# Fitting a minibinder to ClpS

A tyrosine stands out on one helix of the target, offering a binder both an aromatic ring to lean on and a hydroxyl for hydrogen bonding. The target is an adaptor protein ClpS core domain-containing protein from unclassified Lentisphaerota.

Target sequence: MAMPQPDSTHKTDTVTRKELNPICQVVLFNDEANSMEYVVLCLMQVFGHNLSIAAKIMYEAHHRGRAIAEVEDESPANHHLNQLHTHGLNACVERI

Starting minibinder, 81 residues: DILKLILIIIQFLKKFESMSLKEMLEYLIEMLKKFKNPRIRELAKKFKELRDKGGFDDDSKYEIKYEFLDVFDIIELDEED

The two are predicted to dock like this:
């Protein structure tokens, strides 16, 4: 027997969407193994950042140890994290 | 060519590491004032005001370099240079 009733779902729209689509930060960490040029190129390839933004993210991570590379929904954030890891960069995803 | 621009950016950042803050500001003011683009001229004016105002702290050199990177966004979009 299928359960077709939408019981108590009308109040959960907002909460359910928050739980299904949390906003995250993709964080890039300082990298001593890869060249600065390589990191900038990776940021442009992975996120589509223009040159100035990619260079700033790289340089902030270099100077301060970490920088926010992007703010986005959890699904695309994890996808881009996997791409950064494939390129050999040190990164993580943090929920906001 | 985007790769060449990336290499130029990194060369500037490394060059600035060997400069004092005063040397870097003078270099940036002299270089940026040669551009006709008004957004770049505003940045040169901002750096001149910073030089004249003084009051620098440990992060000032980093912040000036960070702000300078905006030039490459302007140049990338403007084919006059």
């Amino acid at each position: 027997m299928a359960m077709p009733q939408p019981d108590s779902t009308h109040k959960t729209d907002t909460v359910t969407r928050k739980e299904l689509n949390p906003i995250c930060q993709v964080v890039l960490f300082n990298d001593e193994a890869n060249s600065m040029e390589y990191v900038v190129l990776c940021l442009m390839q992975v996120f589509g950042h223009n040159l100035s933004i990619a260079a700033k993210i790289m340089y902030e991570a270099h100077h301060r140890g970490r920088a926010i590379a992007e703010v986005e929904d959890e699904s695309p954030a994890n996808h881009h994290l996997n791409q950064l890891h494939t390129h050999g960069l040190n990164a993580c995803v943090e929920r906001i | 060519d985007i790769l060449k621009l990336i290499l130029i950016i990194i060369q500037f950042l490394k060059k600035f590491e060997s400069m004092s803050l005063k040397e870097m500001l003078e270099y940036l003011i002299e270089m940026l004032k040669k551009f006709k683009n008004p957004r770049i001229r505003e940045l040169a004016k901002k750096f001149k005001e910073l030089r004249d105002k003084g009051g620098f702290d440990d992060d000032s050199k980093y912040e000036i370099k960070y702000e300078f990177l905006d030039v490459f966004d302007i140049i990338e979009l403007d084919e006059e240079d």

That tyrosine is target Y59. The binder's helix 1 reaches it from a largely nonpolar patch around target M36, V40, L41, M44 and L51. Helix 4 meets it too, along with the more polar target residues N50, S52, K56 and H63.

All structures and binding changes here come from computation, not from the lab. Each design makes one or two swaps in the parent sequence, meaning the best binder so far.

## I9L + L69I

Q: On helix 1, I9 rests against target L51 and A55. On helix 4, L69 touches target A55 and K56 and has a backbone hydrogen bond with S52. With I9L + L69I, is predicted binding tightened or loosened?

A: Tightened, by the look of it, and both swaps enter the parent sequence. L9 only grazes its neighbours, while I69 lies against target S52, A55 and K56. Binder positions 69 and 70 lose their hydrogen bonds to S52. A better nonpolar fit may compensate, but neither swap can be credited alone.

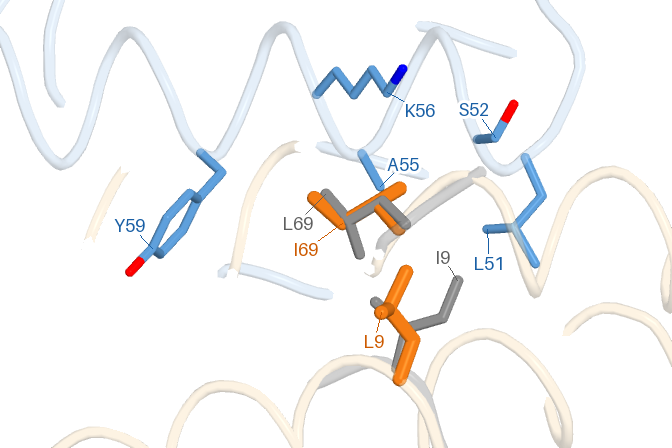
I9L + L69I near target L51, S52, A55 and K56, with old side chains gray, new ones orange and target residues blue. In every panel, a dashed line is a polar contact in that particular model; the text follows the consensus of the predictions, so the two can differ.

## D70A

Q: On helix 4, D70 forms a salt bridge with target K56. Given D70A, would the modelled binder hold on more firmly?

A: No, far less firmly, and no reliable pose emerges. Alanine cannot pair with lysine's charge, though that need not be the cause.

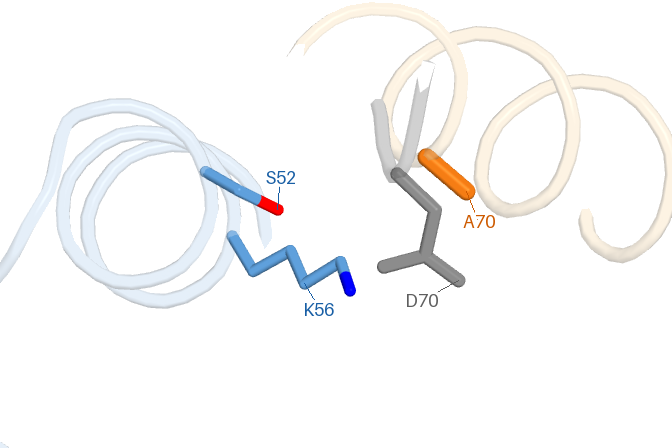
D70A beside target S52 and K56.

## L9E + I69M

Q: L9 grazes target L51 and A55, and I69 meets target S52, A55 and K56. Does L9E + I69M give better predicted affinity than the parent sequence has?

A: No, much poorer affinity. The binder cannot be placed confidently. Burying a charge among nonpolar residues may be costly, or methionine may fit badly.

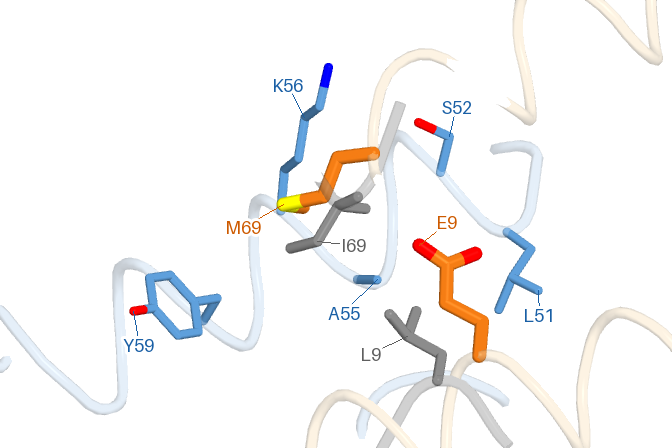
L9E + I69M near target L51, S52, A55 and K56.

## I2Y + L5D

Q: Early in helix 1, I2 touches target M44 and L51, and L5 also touches L51. With I2Y + L5D, would predicted binding suffer?

A: Yes, it would suffer. Y2 keeps only M44, and D5 hardly reaches L51. Reduced nonpolar cover may outweigh two gains: binder I6 meets target M44, and binder K14 forms a salt bridge with target E37.

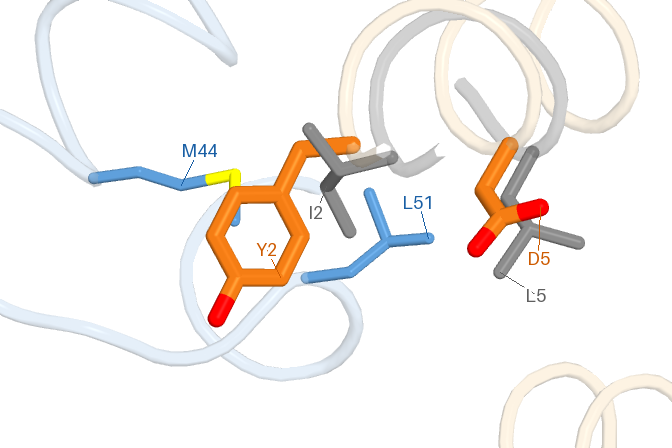
I2Y + L5D beside target M44 and L51.

## L13I

Q: On helix 1, L13 leans on target Y59. Does L13I weaken or strengthen predicted binding?

A: It weakens it greatly. I13 still meets Y59, while binder L5 leaves target L51. These contacts do not explain so large a drop.

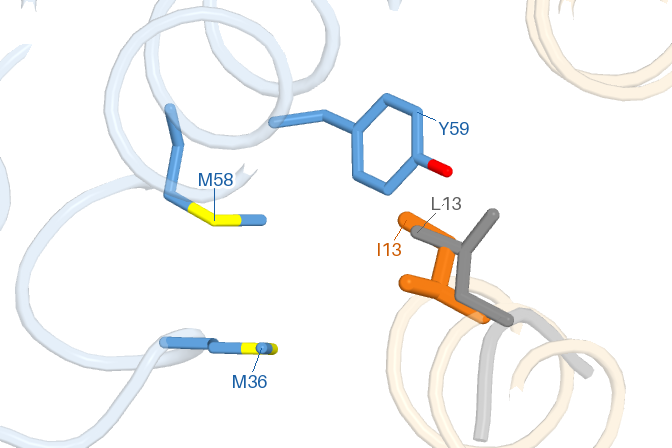
L13I near target M36, M58 and Y59.

## E17S

Q: Further along helix 1, E17 just brushes target Y59. With E17S, is predicted binding tightened or loosened?

A: Much loosened, it appears, with no dependable pose. So faint a contact offers little explanation.

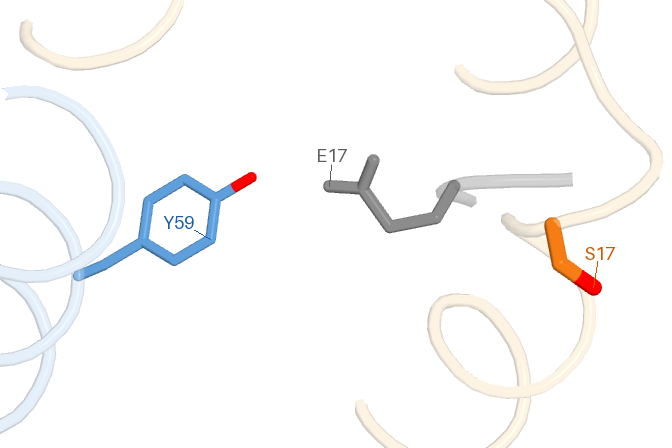
E17S overlaid on the parent's pose, beside target Y59.

## L7M + F72N

Q: L7 on helix 1 touches target E37, and F72 on helix 4 touches target L51. Given L7M + F72N, would the modelled binder grip more firmly?

A: No, far less firmly, and its placement becomes uncertain. Trading an aromatic ring for a small amide may uncover L51, although L7M could contribute.

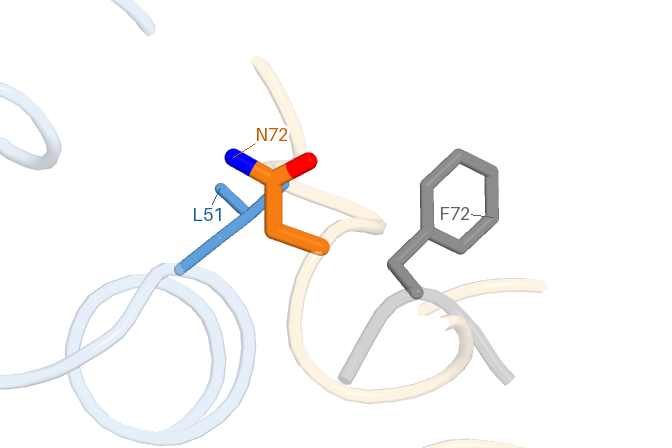
F72N overlaid on the parent's pose, beside target L51.

## L13N + D70S

Q: L13 contacts target Y59, and D70 pairs with target K56. Does L13N + D70S improve on the parent's predicted affinity?

A: No, it is far poorer, with no trustworthy pose. Polar asparagine may suit the ring poorly, but the two effects cannot be separated.

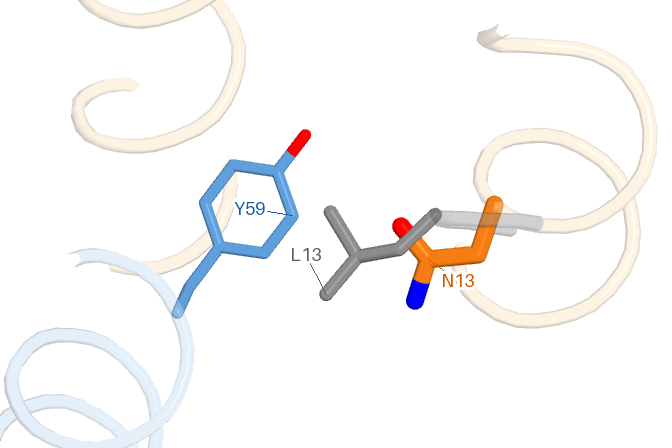
L13N overlaid on the parent's pose, beside target Y59.

## K65I

Q: On helix 4, K65 lies against target Y59 and hydrogen bonds to it. If K65I were made, would predicted binding suffer?

A: No, it would actually improve, and K65I joins the parent sequence. I65 keeps the contact without the hydrogen bond, suggesting that nonpolar surface serves Y59 better here. The gain comes although binder L5, Y62 and D73 lose packing against target L51, R64 and S52, respectively.

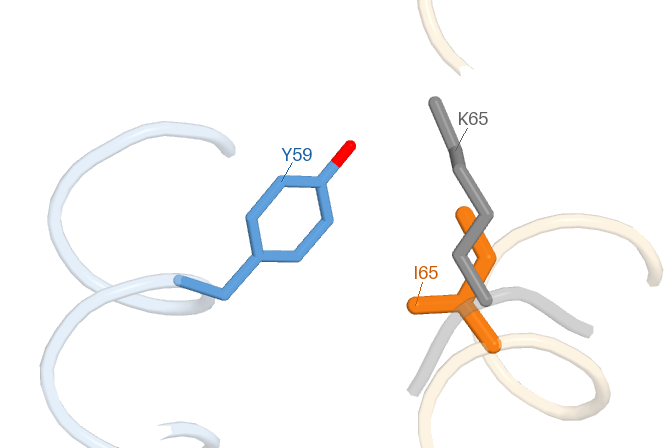
K65I beside target Y59.

## Y66S

Q: On helix 4, Y66 spans target K56 and Y59. Does Y66S weaken or strengthen predicted binding?

A: It weakens it sharply, leaving no reliable pose. Serine offers much less surface than tyrosine, but that alone may not account for the result.

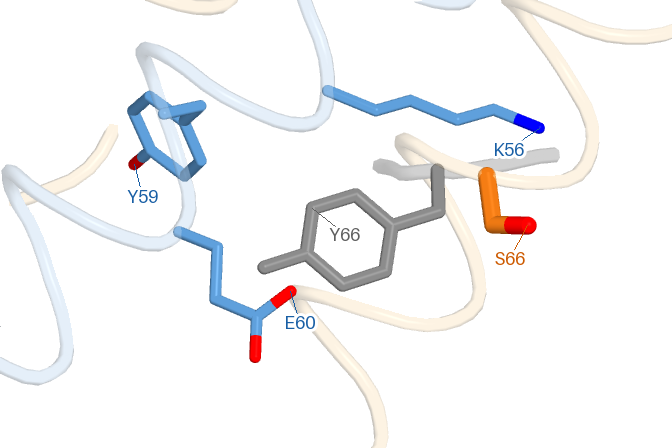
Y66S overlaid on the parent's pose, near target K56, Y59 and E60.

## I10M + D70F

Q: On helix 1, I10 sits against target M36 and E37, while D70 pairs with target K56. With I10M + D70F, is predicted binding tightened or loosened?

A: Greatly loosened, it seems, and the binder's position is unresolved. Either the longer methionine or the bulky phenylalanine might crowd the interface.

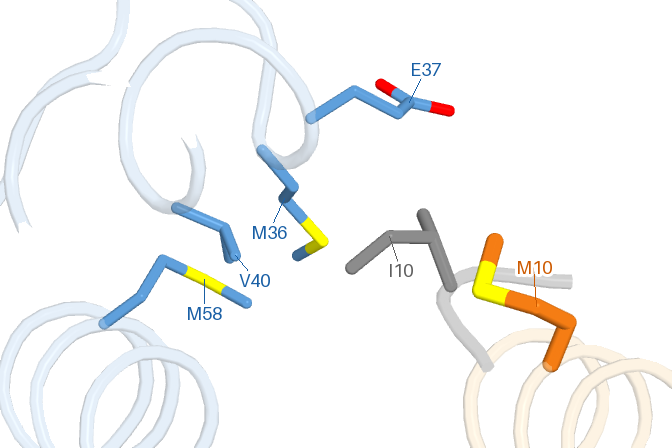
I10M overlaid on the parent's pose, near target M36, E37 and V40.

## I10Q + E17R

Q: I10 touches target M36 and E37, and E17 now rests on target H62 and hydrogen bonds to it. Given I10Q + E17R, would the modelled hold be firmer?

A: No, far weaker, with no convincing pose. Glutamine may be too polar beside M36, and arginine's opposite charge may disrupt the link to H62.

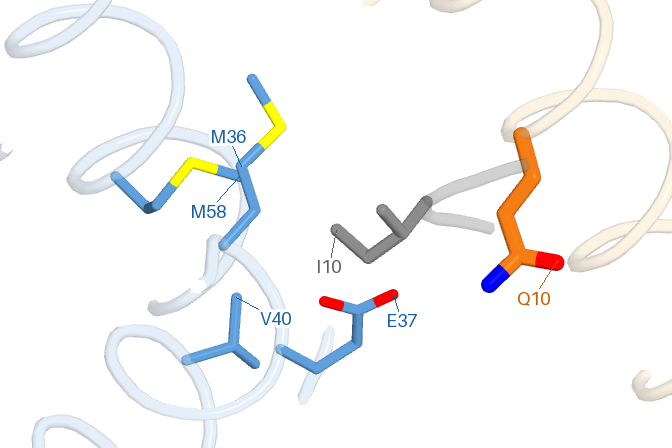
I10Q overlaid on the parent's pose, near target M36, E37 and V40.

## S60I + D70G

Q: On helix 4, S60 has no lasting target contact, while D70 pairs with target K56. Does S60I + D70G give better predicted affinity?

A: No, about equal affinity, so the parent sequence stays. I60 finds no steady partner, G70 skims target S52 and K56, and binder Y66 leaves K56. The salt bridge seems dispensable in this design.

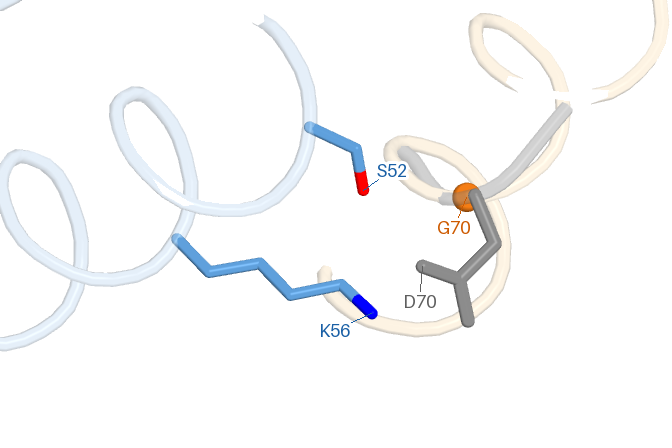
D70G beside target S52 and K56.

## L3M + L13I

Q: On helix 1, L3 touches target L41 and L13 touches target Y59. With L3M + L13I, would predicted binding suffer?

A: No, it would hold steady, and neither swap is kept. M3 only brushes L41, and I13 stays on Y59. Other contacts shuffle, with binder E17 gaining Y59 as Y66 loses it. The contrast with L13I alone could reflect L3M or the inherited K65I.

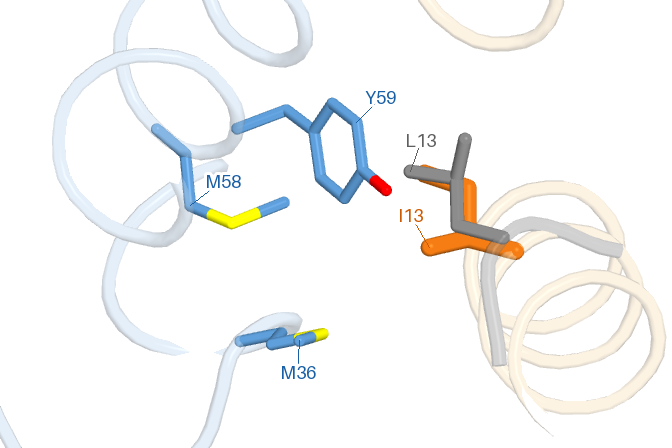
L13I near target M36, M58 and Y59.

## I2D

Q: I2 lies against target M44 and L51. Does I2D weaken or strengthen predicted binding?

A: Neither; it is steady, and the parent sequence stands. D2 keeps only a glancing contact with M44. A charge near the chain's end can probably remain in water.

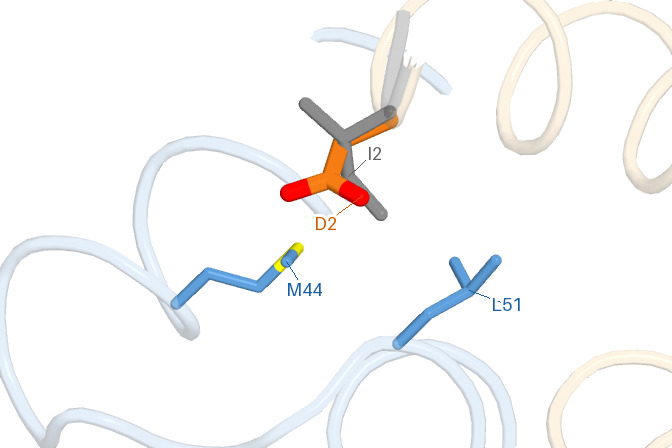
I2D beside target M44 and L51.

## F12H + Y66S

Q: On helix 1, F12 has no consistent target contact, while Y66 spans target K56 and Y59. With F12H + Y66S, is predicted binding tightened or loosened?

A: Seemingly neither, so the pair is not kept. H12 finds no steady partner, and S66 grazes K56. Binder Y62 gains contact with target E60 and R64, perhaps compensating. F12H apparently offsets the cost of Y66S, though how is unclear.

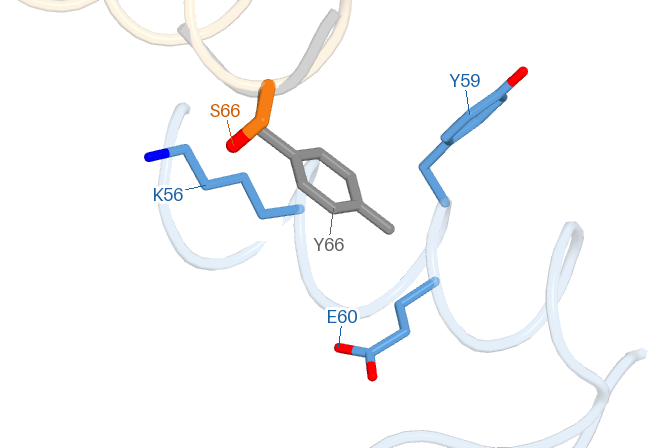
Y66S near target K56, Y59 and E60.

## I6V + Y66D

Q: On helix 1, I6 nestles among target E37, V40, L41 and L51, while Y66 meets target K56 and Y59. Given I6V + Y66D, would the modelled binder hold on more firmly?

A: No, far less firmly. The pose shifts: V6 meets target L51 and A55, D66 hydrogen bonds to Y59, and binder E17 loses its bond to target H62. Despite a new salt bridge from binder D73 to K56, losing nonpolar surface on both helices probably costs too much.

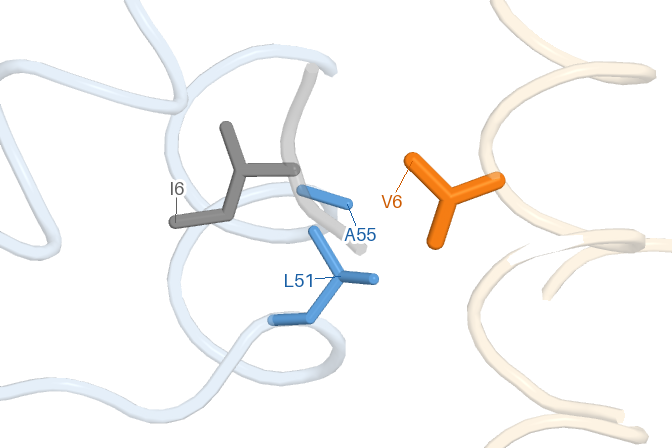
I6V near target L51 and A55, with the old binder overlaid on the new pose.

## D70G

Q: D70 forms its salt bridge with target K56. Does D70G alone give better predicted affinity than the parent sequence has?

A: No, about equal affinity, so D70 stays. G70 scarcely meets target S52 and K56, binder Y66 leaves K56, and binder L9 gains target A55. The salt bridge again looks optional, so the drop with D70A may reflect alanine itself or the earlier parent.

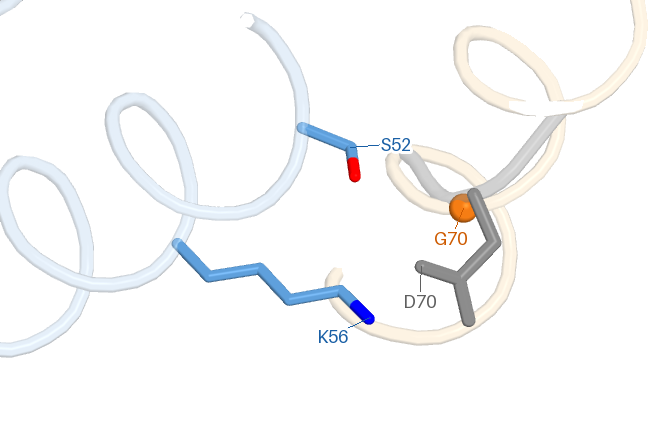
D70G beside target S52 and K56.

## What this target wants

The best design carries I9L + K65I + L69I and is predicted to bind far better than the start.

Final sequence: DILKLILILIQFLKKFESMSLKEMLEYLIEMLKKFKNPRIRELAKKFKELRDKGGFDDDSKYEIIYEFIDVFDIIELDEED

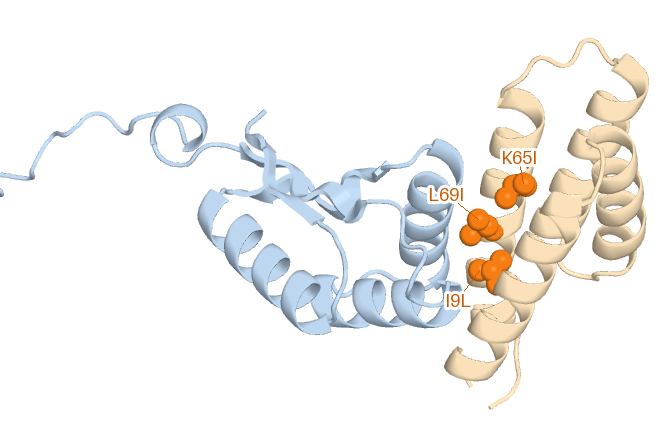
The final complex, with the target pale blue, the binder pale orange and side chains changed from the start as orange spheres.

The predictions favor a largely nonpolar face built from two helices. Binder I6 and I10 cover the patch around target M36 and V40, while L9 and F72 meet target L51 and I69 sits over target S52, A55 and K56. Binder L13, Y62, I65 and Y66 surround target Y59, where isoleucine in place of lysine at position 65 is the one gain traced to a single swap.

Polar residues complete the interface: binder E17 hydrogen bonds to target H62, and binder D73 to target N50 and S52. In the final background, binder position 2 tolerates aspartate and position 70 tolerates glycine.

The predictions disfavor E17S and D70A in the parent where they are tried, and L13I and Y66S are risky, each tolerated only in another sequence context. They also discourage polar or charged side chains at binder positions 5, 9, 10, 13 and 72, though that evidence comes entirely from paired swaps.